# Mutations in a nanobody designed against arsenate reductase

The target is arsenate reductase (glutaredoxin) from Bacteroidota.

Target sequence: MMIQILHNNRCSKSRCALQYLENEHIAHQVIPYLENPLNKEELRELINKLGITPEALVRKNEAVYKEHYQDKTFSDEEWISILTENPILIERPIVIKGNKAVIGRPLETVVELLKA

Starting nanobody sequence, numbered sequentially along the chain: QVQLQESGGGLVQAGGSLRLSCAASERTDSIYRMGWFRQGPGKEREFAAAISLLLGVTYYADSVKGRFTISRDNDKNTVYLQMNSLKPDDTAVYYCAAEDVSRRQDYSTERGYDYWGQGTQVTVSS

Folding the sequences together gives this model.
């Protein structure tokens, strides 16, 4: 089964996960989600595979979050819209194997997903 | 250069079923989405169904929802269109199409797809 990784090359954790896949010779597809953003339907399915709430996927240290969304309450659907419009807010890396996905923080989560 | 090959078309009675296949000529990690368009006699080519290769999300035109199912075989670079409860209005040439990962998400229009097959004829008799 093809492994997919949502990857940001400027992120050290994302580079670490990608390097692990390469060193282990695991076939994978890199998804450039910042340049080619997920639509709402794709994001919902990703969140379902992750088994988390949409809010849990949000990077709260980003300027966009602090300027526009900090200290406000949003529904799950509103968060999905916000993440779709602001892909930088999506936590990375994300590694997808079949019906499951993990946020690769720490790398051990990725190792565990791939051994299952 | 990605080449798409459709198969599975033919003649079928109304109410019947057909399964179309579309195979890529080589394995490509650059394909983001694959889909089916169709062109009936005297009509413009219209969207029928698509599947995202990222997450397996499927999309359908309203005219085929509940009757058509799109799926994929990741091991063979092949996409299938299972067409059930066929109607004479489903008579068309069915074209497979694929979107490069570098493109914007536009699954329902021809402009969202970079590679096209030559088409396979489906004829539904009453």
């Amino acid at each position: 089964m093809m492994i997919q990784i949502l990857h940001n090359n400027r992120c050290s954790k994302s580079r670490c996960a990608l390097q692990y896949l390469e060193n282990e010779h695991i076939a994978h597809q890199v998804i450039p989600y910042l340049e080619n953003p997920l639509n709402k339907e794709e994001l919902r399915e990703l969140i379902n595979k992750l088994g988390i709430t949409p809010e849990a996927l949000v990077r709260k240290n980003e300027a966009v979050y602090k300027e526009h969304y900090q200290d406000k309450t949003f529904s799950d659907e509103e968060w999905i819209s916000i993440l779709t419009e602001n892909p930088i807010l999506i936590e990375r890396p994300i590694v997808i194997k079949g019906n499951k996905a993990v946020i690769g923080r720490p790398l051990e989560t990725v190792v565990e997903l791939l051994k299952a | 250069q990605v080449q798409l090959q459709e198969s599975g078309g033919g003649l079928v009675q109304a109410g019947g079923s057909l399964r179309l296949s579309c195979a890529a000529s080589e394995r490509t990690d650059s394909i983001y989405r694959m889909g089916w368009f169709r062109q009936g006699p005297g009509k413009e080519r219209e969207f029928a169904a698509a599947i995202s290769l990222l997450l397996g999300v499927t999309y359908y035109a309203d005219s085929v929802k509940g009757r058509f199912t799109i799926s994929r075989d990741n091991d063979k670079n092949t996409v299938y269109l299972q067409m059930n409860s066929l109607k004479p209005d489903d008579t068309a040439v069915y074209y497979c199409a694929a979107e490069d990962v570098s493109r914007r998400q536009d699954y329902s229009t021809e402009r969202g797809y970079d590679y096209w097959g030559q088409g396979t004829q489906v004829t539904v008799s009453s």

All structures and effects on binding described here are computed predictions, not measurements.

Trial 1. Binder Leu53, in CDR2, is mutated to Trp. Its contacts are unknown, because the starting design cannot be placed reliably on the target. Next to this parent sequence, the variant is predicted to bind worse and is discarded. Its placement is also uncertain, so no contact explains the loss.

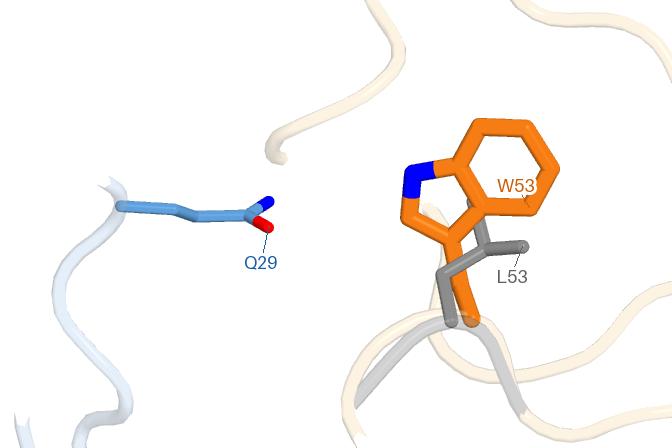
Leu53 to Trp near target Gln29, with the old side chain in gray, the new one in orange and the target in blue. Dashes in these pictures mark polar contacts in a single prediction; the description keeps to bonds found in a majority of the models.

Trial 2. Binder Tyr32, in CDR1 and without assignable contacts, is mutated to Trp. The computed effect on binding is about neutral, and the parent sequence stays. The larger aromatic ring alone does not establish a defined binding mode.

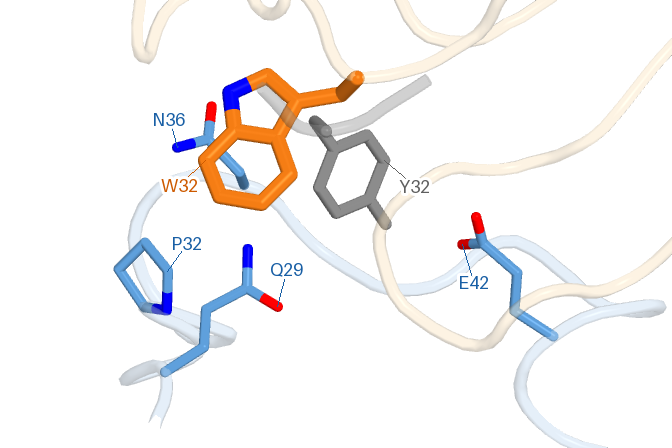
Tyr32 to Trp, with target Gln29, Pro32, Asn36 and Glu42.

Trial 3. Val101 to Tyr and Arg103 to Thr are combined in the binder's CDR3, where contacts are undefined. Predicted binding drops, and neither is kept. The pair adds an aromatic ring and removes a positive charge, but without a dependable complex the cause remains open.

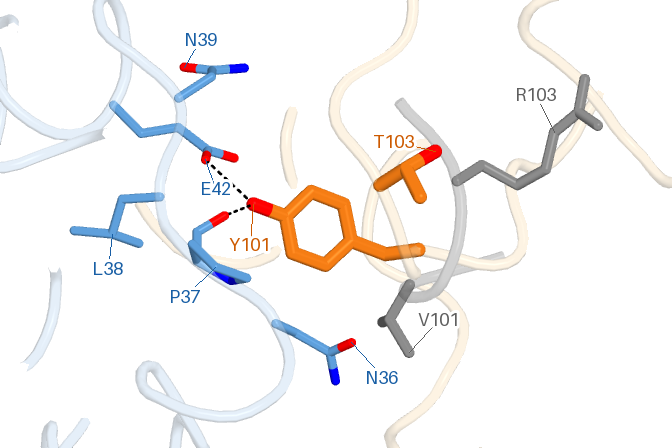
Val101 to Tyr and Arg103 to Thr near target Asn36 to Asn39, with the old binder superposed on the new pose.

Trial 4. The binder receives Arg33 to Ser in CDR1 and Leu54 to Tyr in CDR2, both sites without known partners. The variant is expected to bind on par with the parent sequence, which stays. Removing a charge from one loop and adding a ring to the other leaves the orientation unresolved.

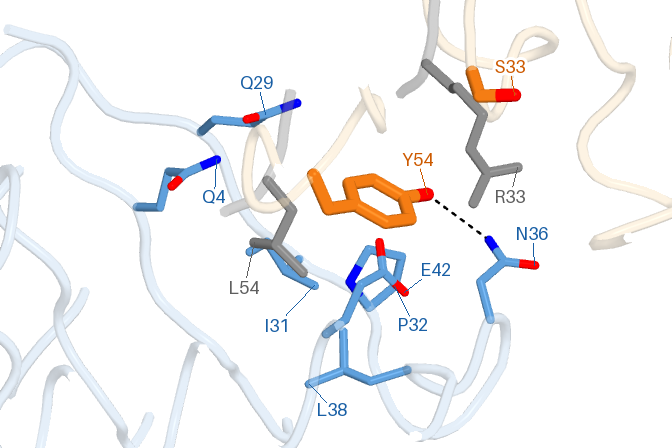
Arg33 to Ser and Leu54 to Tyr, with target Gln4, Ile31, Leu38 and Glu42.

Trial 5. Tyr32 to Leu in CDR1 accompanies Arg104 to Lys in CDR3, again at binder positions with undefined contacts. The pair probably makes no difference to modelled binding and is not adopted. No reliable interface emerges from which to judge either side chain.

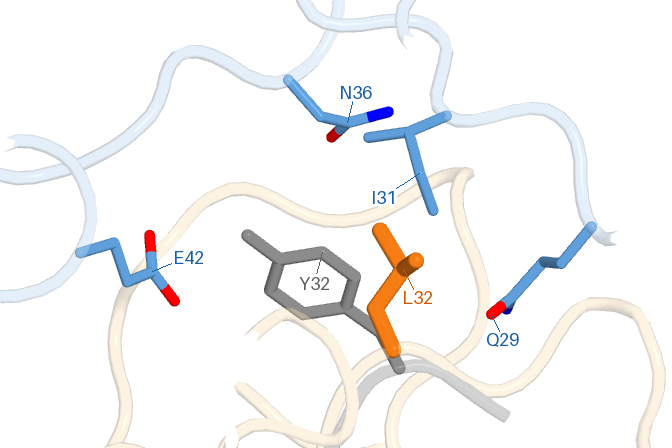
Tyr32 to Leu, with target Gln29, Ile31, Asn36 and Glu42.

Trial 6. Tyr32 to Trp is paired with Leu54 to Ile in the still unplaced binder. The prediction is a gain in affinity, and this variant becomes the parent sequence. A defined complex appears: Trp32 rests against target Ile31, Pro32 and Asn36, while Ile54 touches target Ile31 and hydrogen bonds through its backbone to target Gln4. Since Trp32 alone is neutral in trial 2, Ile54 makes the difference, independently or together with Trp32. Its β-branched shape may help both nonpolar side chains settle around target Ile31.

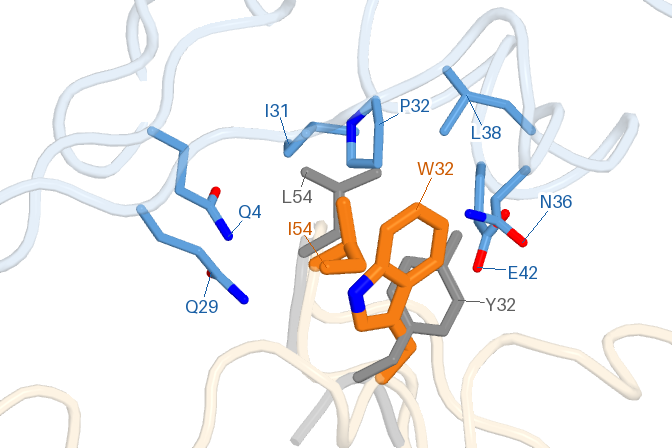
Tyr32 to Trp and Leu54 to Ile, with target Gln4, Ile31, Pro32 and Asn36.

Trial 7. Ile54 to Gln and Leu55 to Tyr alter the binder's CDR2. Ile54 contacts target Gln4 and Ile31, and Leu55 lies against target Leu38 and the helix residues Glu42, Glu45, Leu46 and Lys49. Compared with the parent sequence, the variant is predicted to bind far worse and is discarded. The defined binding mode disappears. A polar amide may suit target Ile31 poorly, or the tyrosine may crowd the helix.

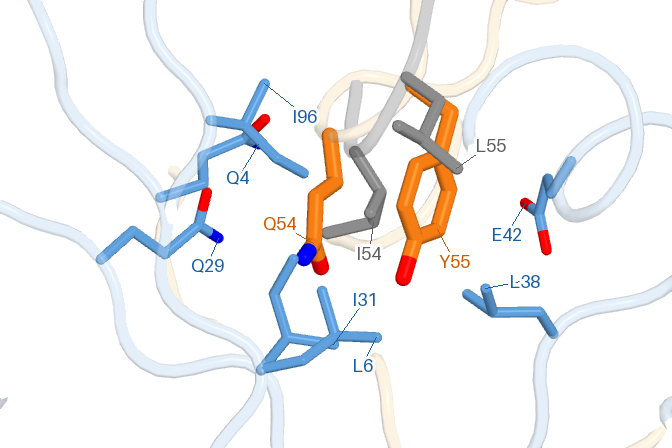
Ile54 to Gln and Leu55 to Tyr superposed on the earlier pose, with target Gln4, Ile31, Leu38 and Glu42.

Trial 8. The binder mutations are Arg27 to Tyr in CDR1, Ile54 to Leu and Arg104 to Ile. Arg27 has no stable partner, and Ile54 meets target Gln4 and Ile31. Arg104 touches target Asn36, hydrogen bonds to the backbone of target Pro37 and forms a salt bridge with target Glu42. The computed effect is strongly unfavorable, and the parent sequence stays. The variant has no reliable placement. Isoleucine cannot reproduce arginine's polar interactions, and Leu54 reverses a change needed in trial 6, so either could be responsible.

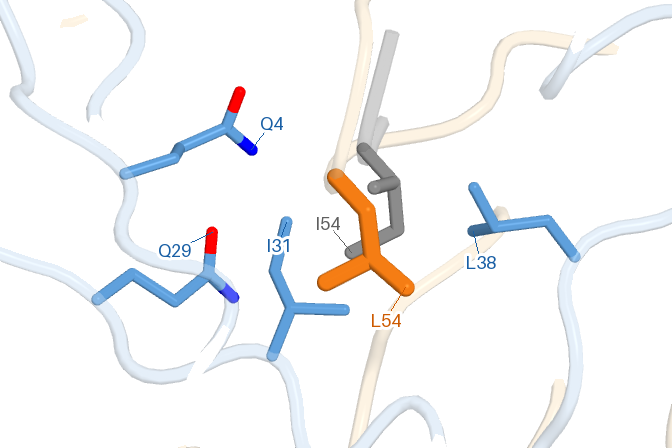
Ile54 to Leu, with target Gln4, Gln29, Ile31 and Leu38.

Trial 9. Binder Ser102, a CDR3 residue that grazes target Asn36, is mutated to Leu. Predicted binding stays level, and the mutation is not kept. Leucine sits more fully against target Asn36, but binder Trp32 loses contact with target Pro32, possibly offsetting any benefit.

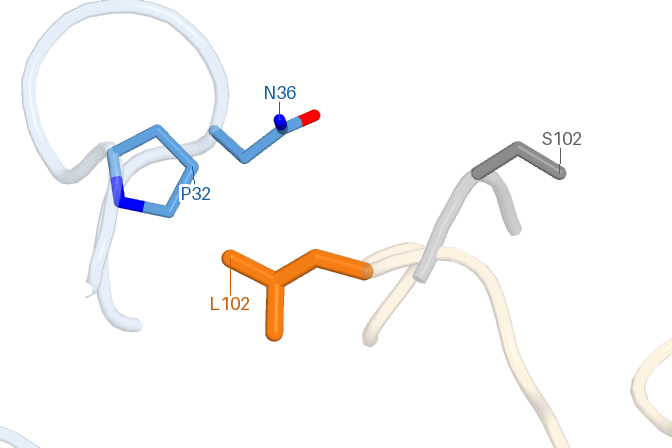
Ser102 to Leu near target Pro32 and Asn36, with the old binder superposed on the new pose.

Trial 10. Ser30 to Asn in CDR1 is combined with Leu53 to Trp. Binder Ser30 has no persistent contact, while the Leu53 backbone hydrogen bonds to target Gln4. Binding is expected to match that of the parent sequence, which stays. Asn30 brushes target Gln29, and Trp53 finds no lasting partner. Binder Trp32 gains a hydrogen bond to target Glu42 as Ser52 loses one, and Ile54 gains packing against target Gln4 as Leu55 leaves target Leu46. These and other shifts may roughly cancel.

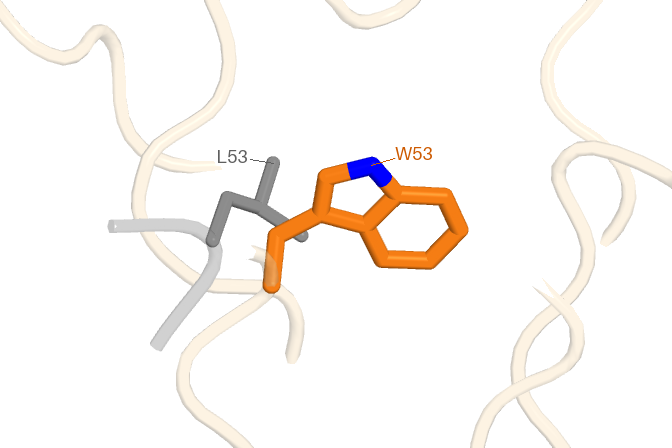
Leu53 to Trp, with no target residue near enough to be drawn.

Trial 11. The binder receives Asp29 to Asn in CDR1, with Ser52 to Thr and Tyr59 to Phe in CDR2. Asp29 lightly touches target Gln29, Ser52 hydrogen bonds to target Glu42, and Tyr59 hydrogen bonds to target Asn39 while resting on target Glu41. The set is predicted to impair binding severely and is dropped. The complex becomes poorly defined. Loss of the Tyr59 hydroxyl is a plausible cause, although the other mutations cannot be excluded.

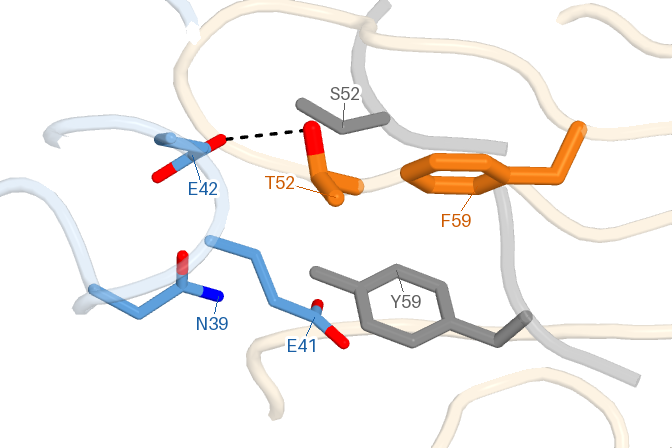
Ser52 to Thr and Tyr59 to Phe, with target Asn39, Glu41 and Glu42.

Trial 12. Val101 to Leu is paired with Arg104 to Ile. Binder Val101 only skims target Asn36, whereas Arg104 engages target Asn36, Pro37 and Glu42. The prediction is a large loss in affinity, and neither mutation is kept. No dependable orientation remains. Ile104 is shared with trial 8, which suggests that the arginine's charge and hydrogen bonding matter, though neither trial isolates it.

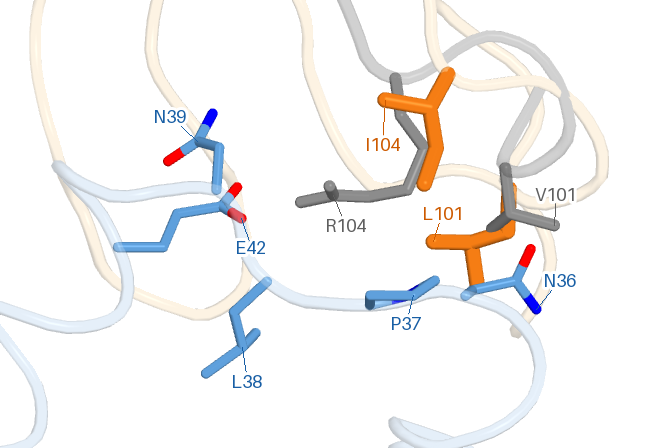
Val101 to Leu and Arg104 to Ile superposed on the earlier pose, with target Asn36, Pro37 and Glu42.

Trial 13. Trp32 to Tyr and Ile54 to Gly replace binder residues that both touch target Ile31 and between them reach target Gln4, Pro32 and Asn36. Next to the parent sequence, the variant is predicted to bind far worse and is discarded. It cannot be positioned reliably. Both mutations reduce nonpolar surface, and glycine adds flexibility, which together may undo the packing around target Ile31.

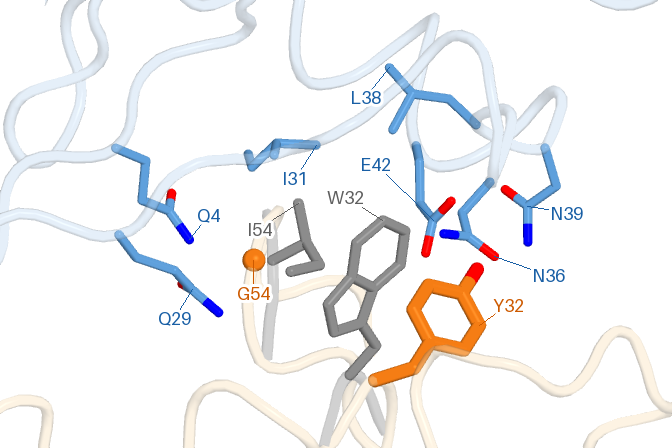
Trp32 to Tyr and Ile54 to Gly superposed on the earlier pose, with target Gln4, Ile31 and Asn36.

Trial 14. Ser52 to Asn is combined with Asp100 to Pro in CDR3. Binder Ser52 touches and hydrogen bonds to target Glu42, while Asp100 has no stable partner. The computed effect is favorable, and both mutations enter the parent sequence. Asn52 only grazes target Glu42, and Pro100 makes no lasting contact. Binder Trp32, however, leaves target Pro32 to touch and hydrogen bond to Glu42, and binder Asp29 reaches target Met2. The gain may reflect this rearrangement or a stiffening of CDR3 by proline, and cannot be assigned to one mutation.

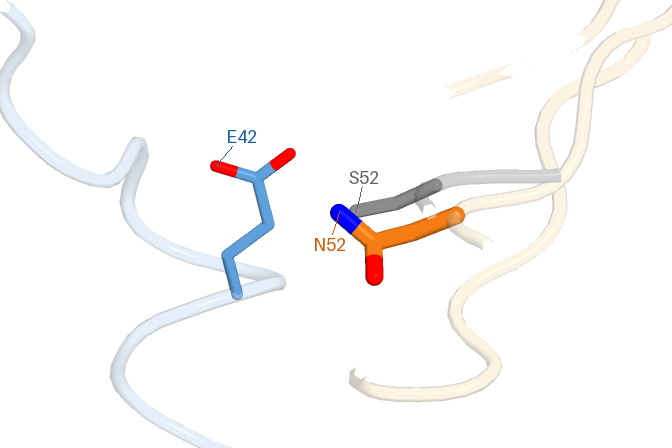
Ser52 to Asn, with target Glu42.

Trial 15. The mutations are Asp29 to Glu and Leu55 to Ile. Binder Asp29 touches target Met2, and Leu55 lies along target Glu42, Glu45, Leu46 and Lys49. Predicted binding drops, and the parent sequence stays. Glu29 loses target Met2, and Ile55 retains only the two glutamates, while binder Ser30 gains a hydrogen bond to target Gln29. Isoleucine branches nearer the backbone and may not reach as far as leucine, although the change at position 29 could also contribute.

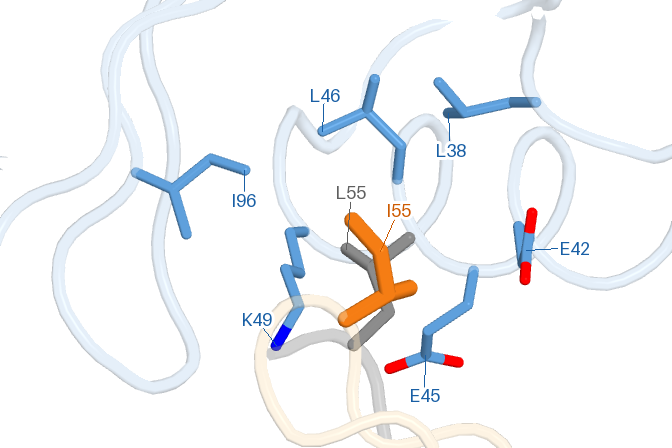
Leu55 to Ile, with target Glu42, Glu45, Leu46 and Lys49.

Trial 16. Binder Arg33, which forms a salt bridge from CDR1 to target Glu42, is mutated to Tyr. The mutation is predicted to improve binding and is carried forward. Tyr33 both hydrogen bonds to target Glu42 and lies against it. A rigid ring that supplies packing as well as a hydroxyl may suit this glutamate better than a flexible charged chain.

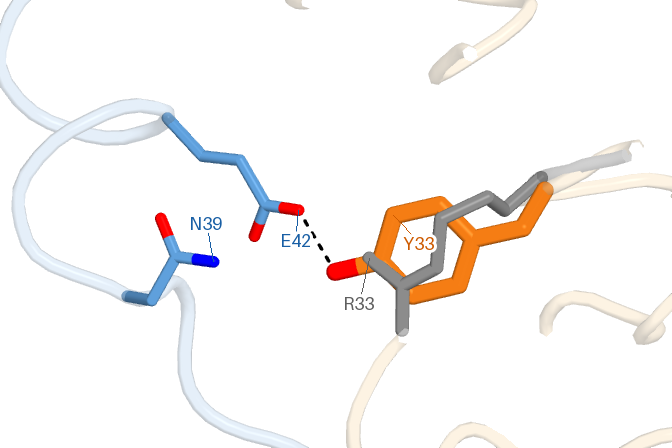
Arg33 to Tyr, with target Asn39 and Glu42.

Trial 17. Glu99 to Gln, Val101 to Ile and Thr109 to Asp alter the binder's CDR3. Only Val101 has a consistent contact, with target Pro32. The variant is expected to bind more strongly than the parent sequence and replaces it. Ile101 lightly touches target Val30, Ile31 and Asn36, while Gln99 and Asp109 have no stable partners. These contacts do not explain the gain.

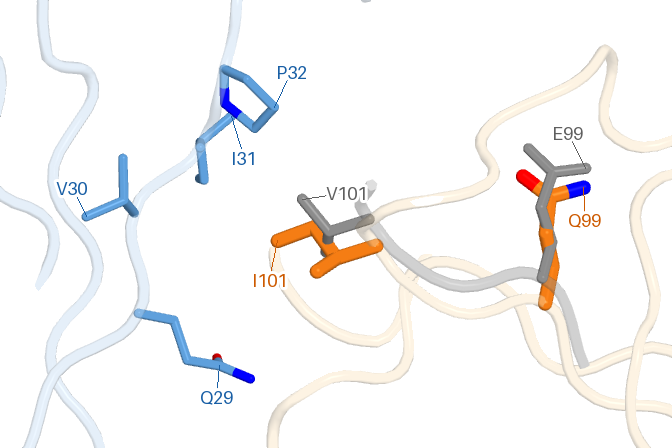
Glu99 to Gln and Val101 to Ile, with target Gln29, Val30, Ile31 and Pro32.

Trial 18. Ser30 to Asn accompanies Ile54 to Pro and Val57 to Phe, the latter two in CDR2. Binder Ser30 brushes target Gln29, Ile54 rests on target Gln4, and Val57 sits against target Glu41, Glu42 and Glu45. The prediction is a large loss in affinity, and the parent sequence stays. The binding mode is no longer defined. Because Asn30 is tolerated in trial 10, likelier causes are proline distorting CDR2 or phenylalanine crowding the target helix.

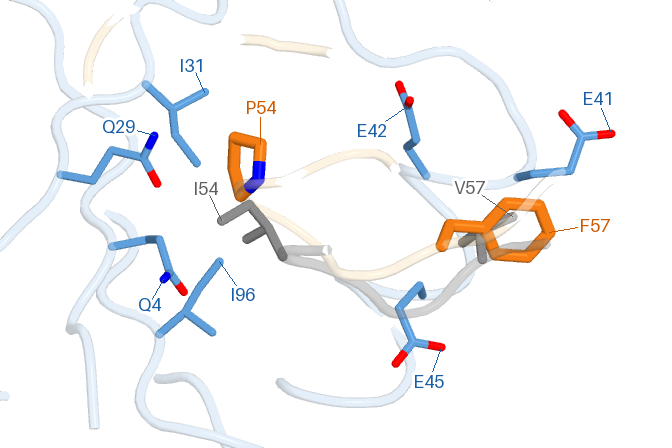
Ile54 to Pro and Val57 to Phe, with target Gln4, Glu41, Glu42 and Glu45.

The best design overall is the variant from trial 17, which has a confidently modelled interface and is predicted to bind far better than the starting nanobody.

Final sequence: QVQLQESGGGLVQAGGSLRLSCAASERTDSIWYMGWFRQGPGKEREFAAAINLILGVTYYADSVKGRFTISRDNDKNTVYLQMNSLKPDDTAVYYCAAQPISRRQDYSDERGYDYWGQGTQVTVSS

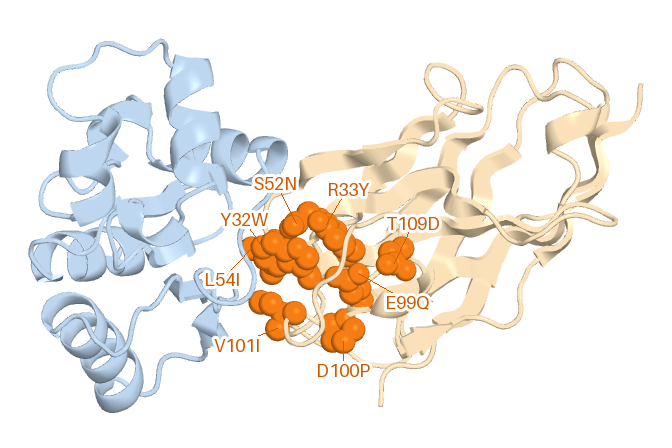
The whole final complex, with the target in pale blue, the binder in pale orange and side chains that differ from the start as orange spheres.

The predictions favor a binder that surrounds target Glu42 with neutral hydrogen bond donors, here Tyr33, Asn52 and Tyr59, the last also bonding to target Asn39. At binder position 33, tyrosine is preferred even to a salt-bridging arginine. Nonpolar side chains supply much of the packing: Trp32 against target Ile31 and Glu42, Ile54 against target Gln4, and Leu55 and Val57 along the target helix from Glu41 to Lys49. Binder position 104 appears to need a long polar donor, with arginine hydrogen bonding to the backbone of target Asn36 and Pro37. Binder Asp29 extends the interface to target Met2 and Gln29.

The predictions disfavor variants with Gln, Gly, Pro or a restored Leu at binder position 54, Tyr or Ile at 55, Phe at 57 or 59, or Ile at 104. Each occurs alongside other mutations, so the individual penalties are inferred. Together they argue for keeping compact aliphatic side chains of suitable shape in CDR2, avoiding aromatic bulk at positions 55 and 57, and preserving the donors that face target Glu42 and the loop preceding it.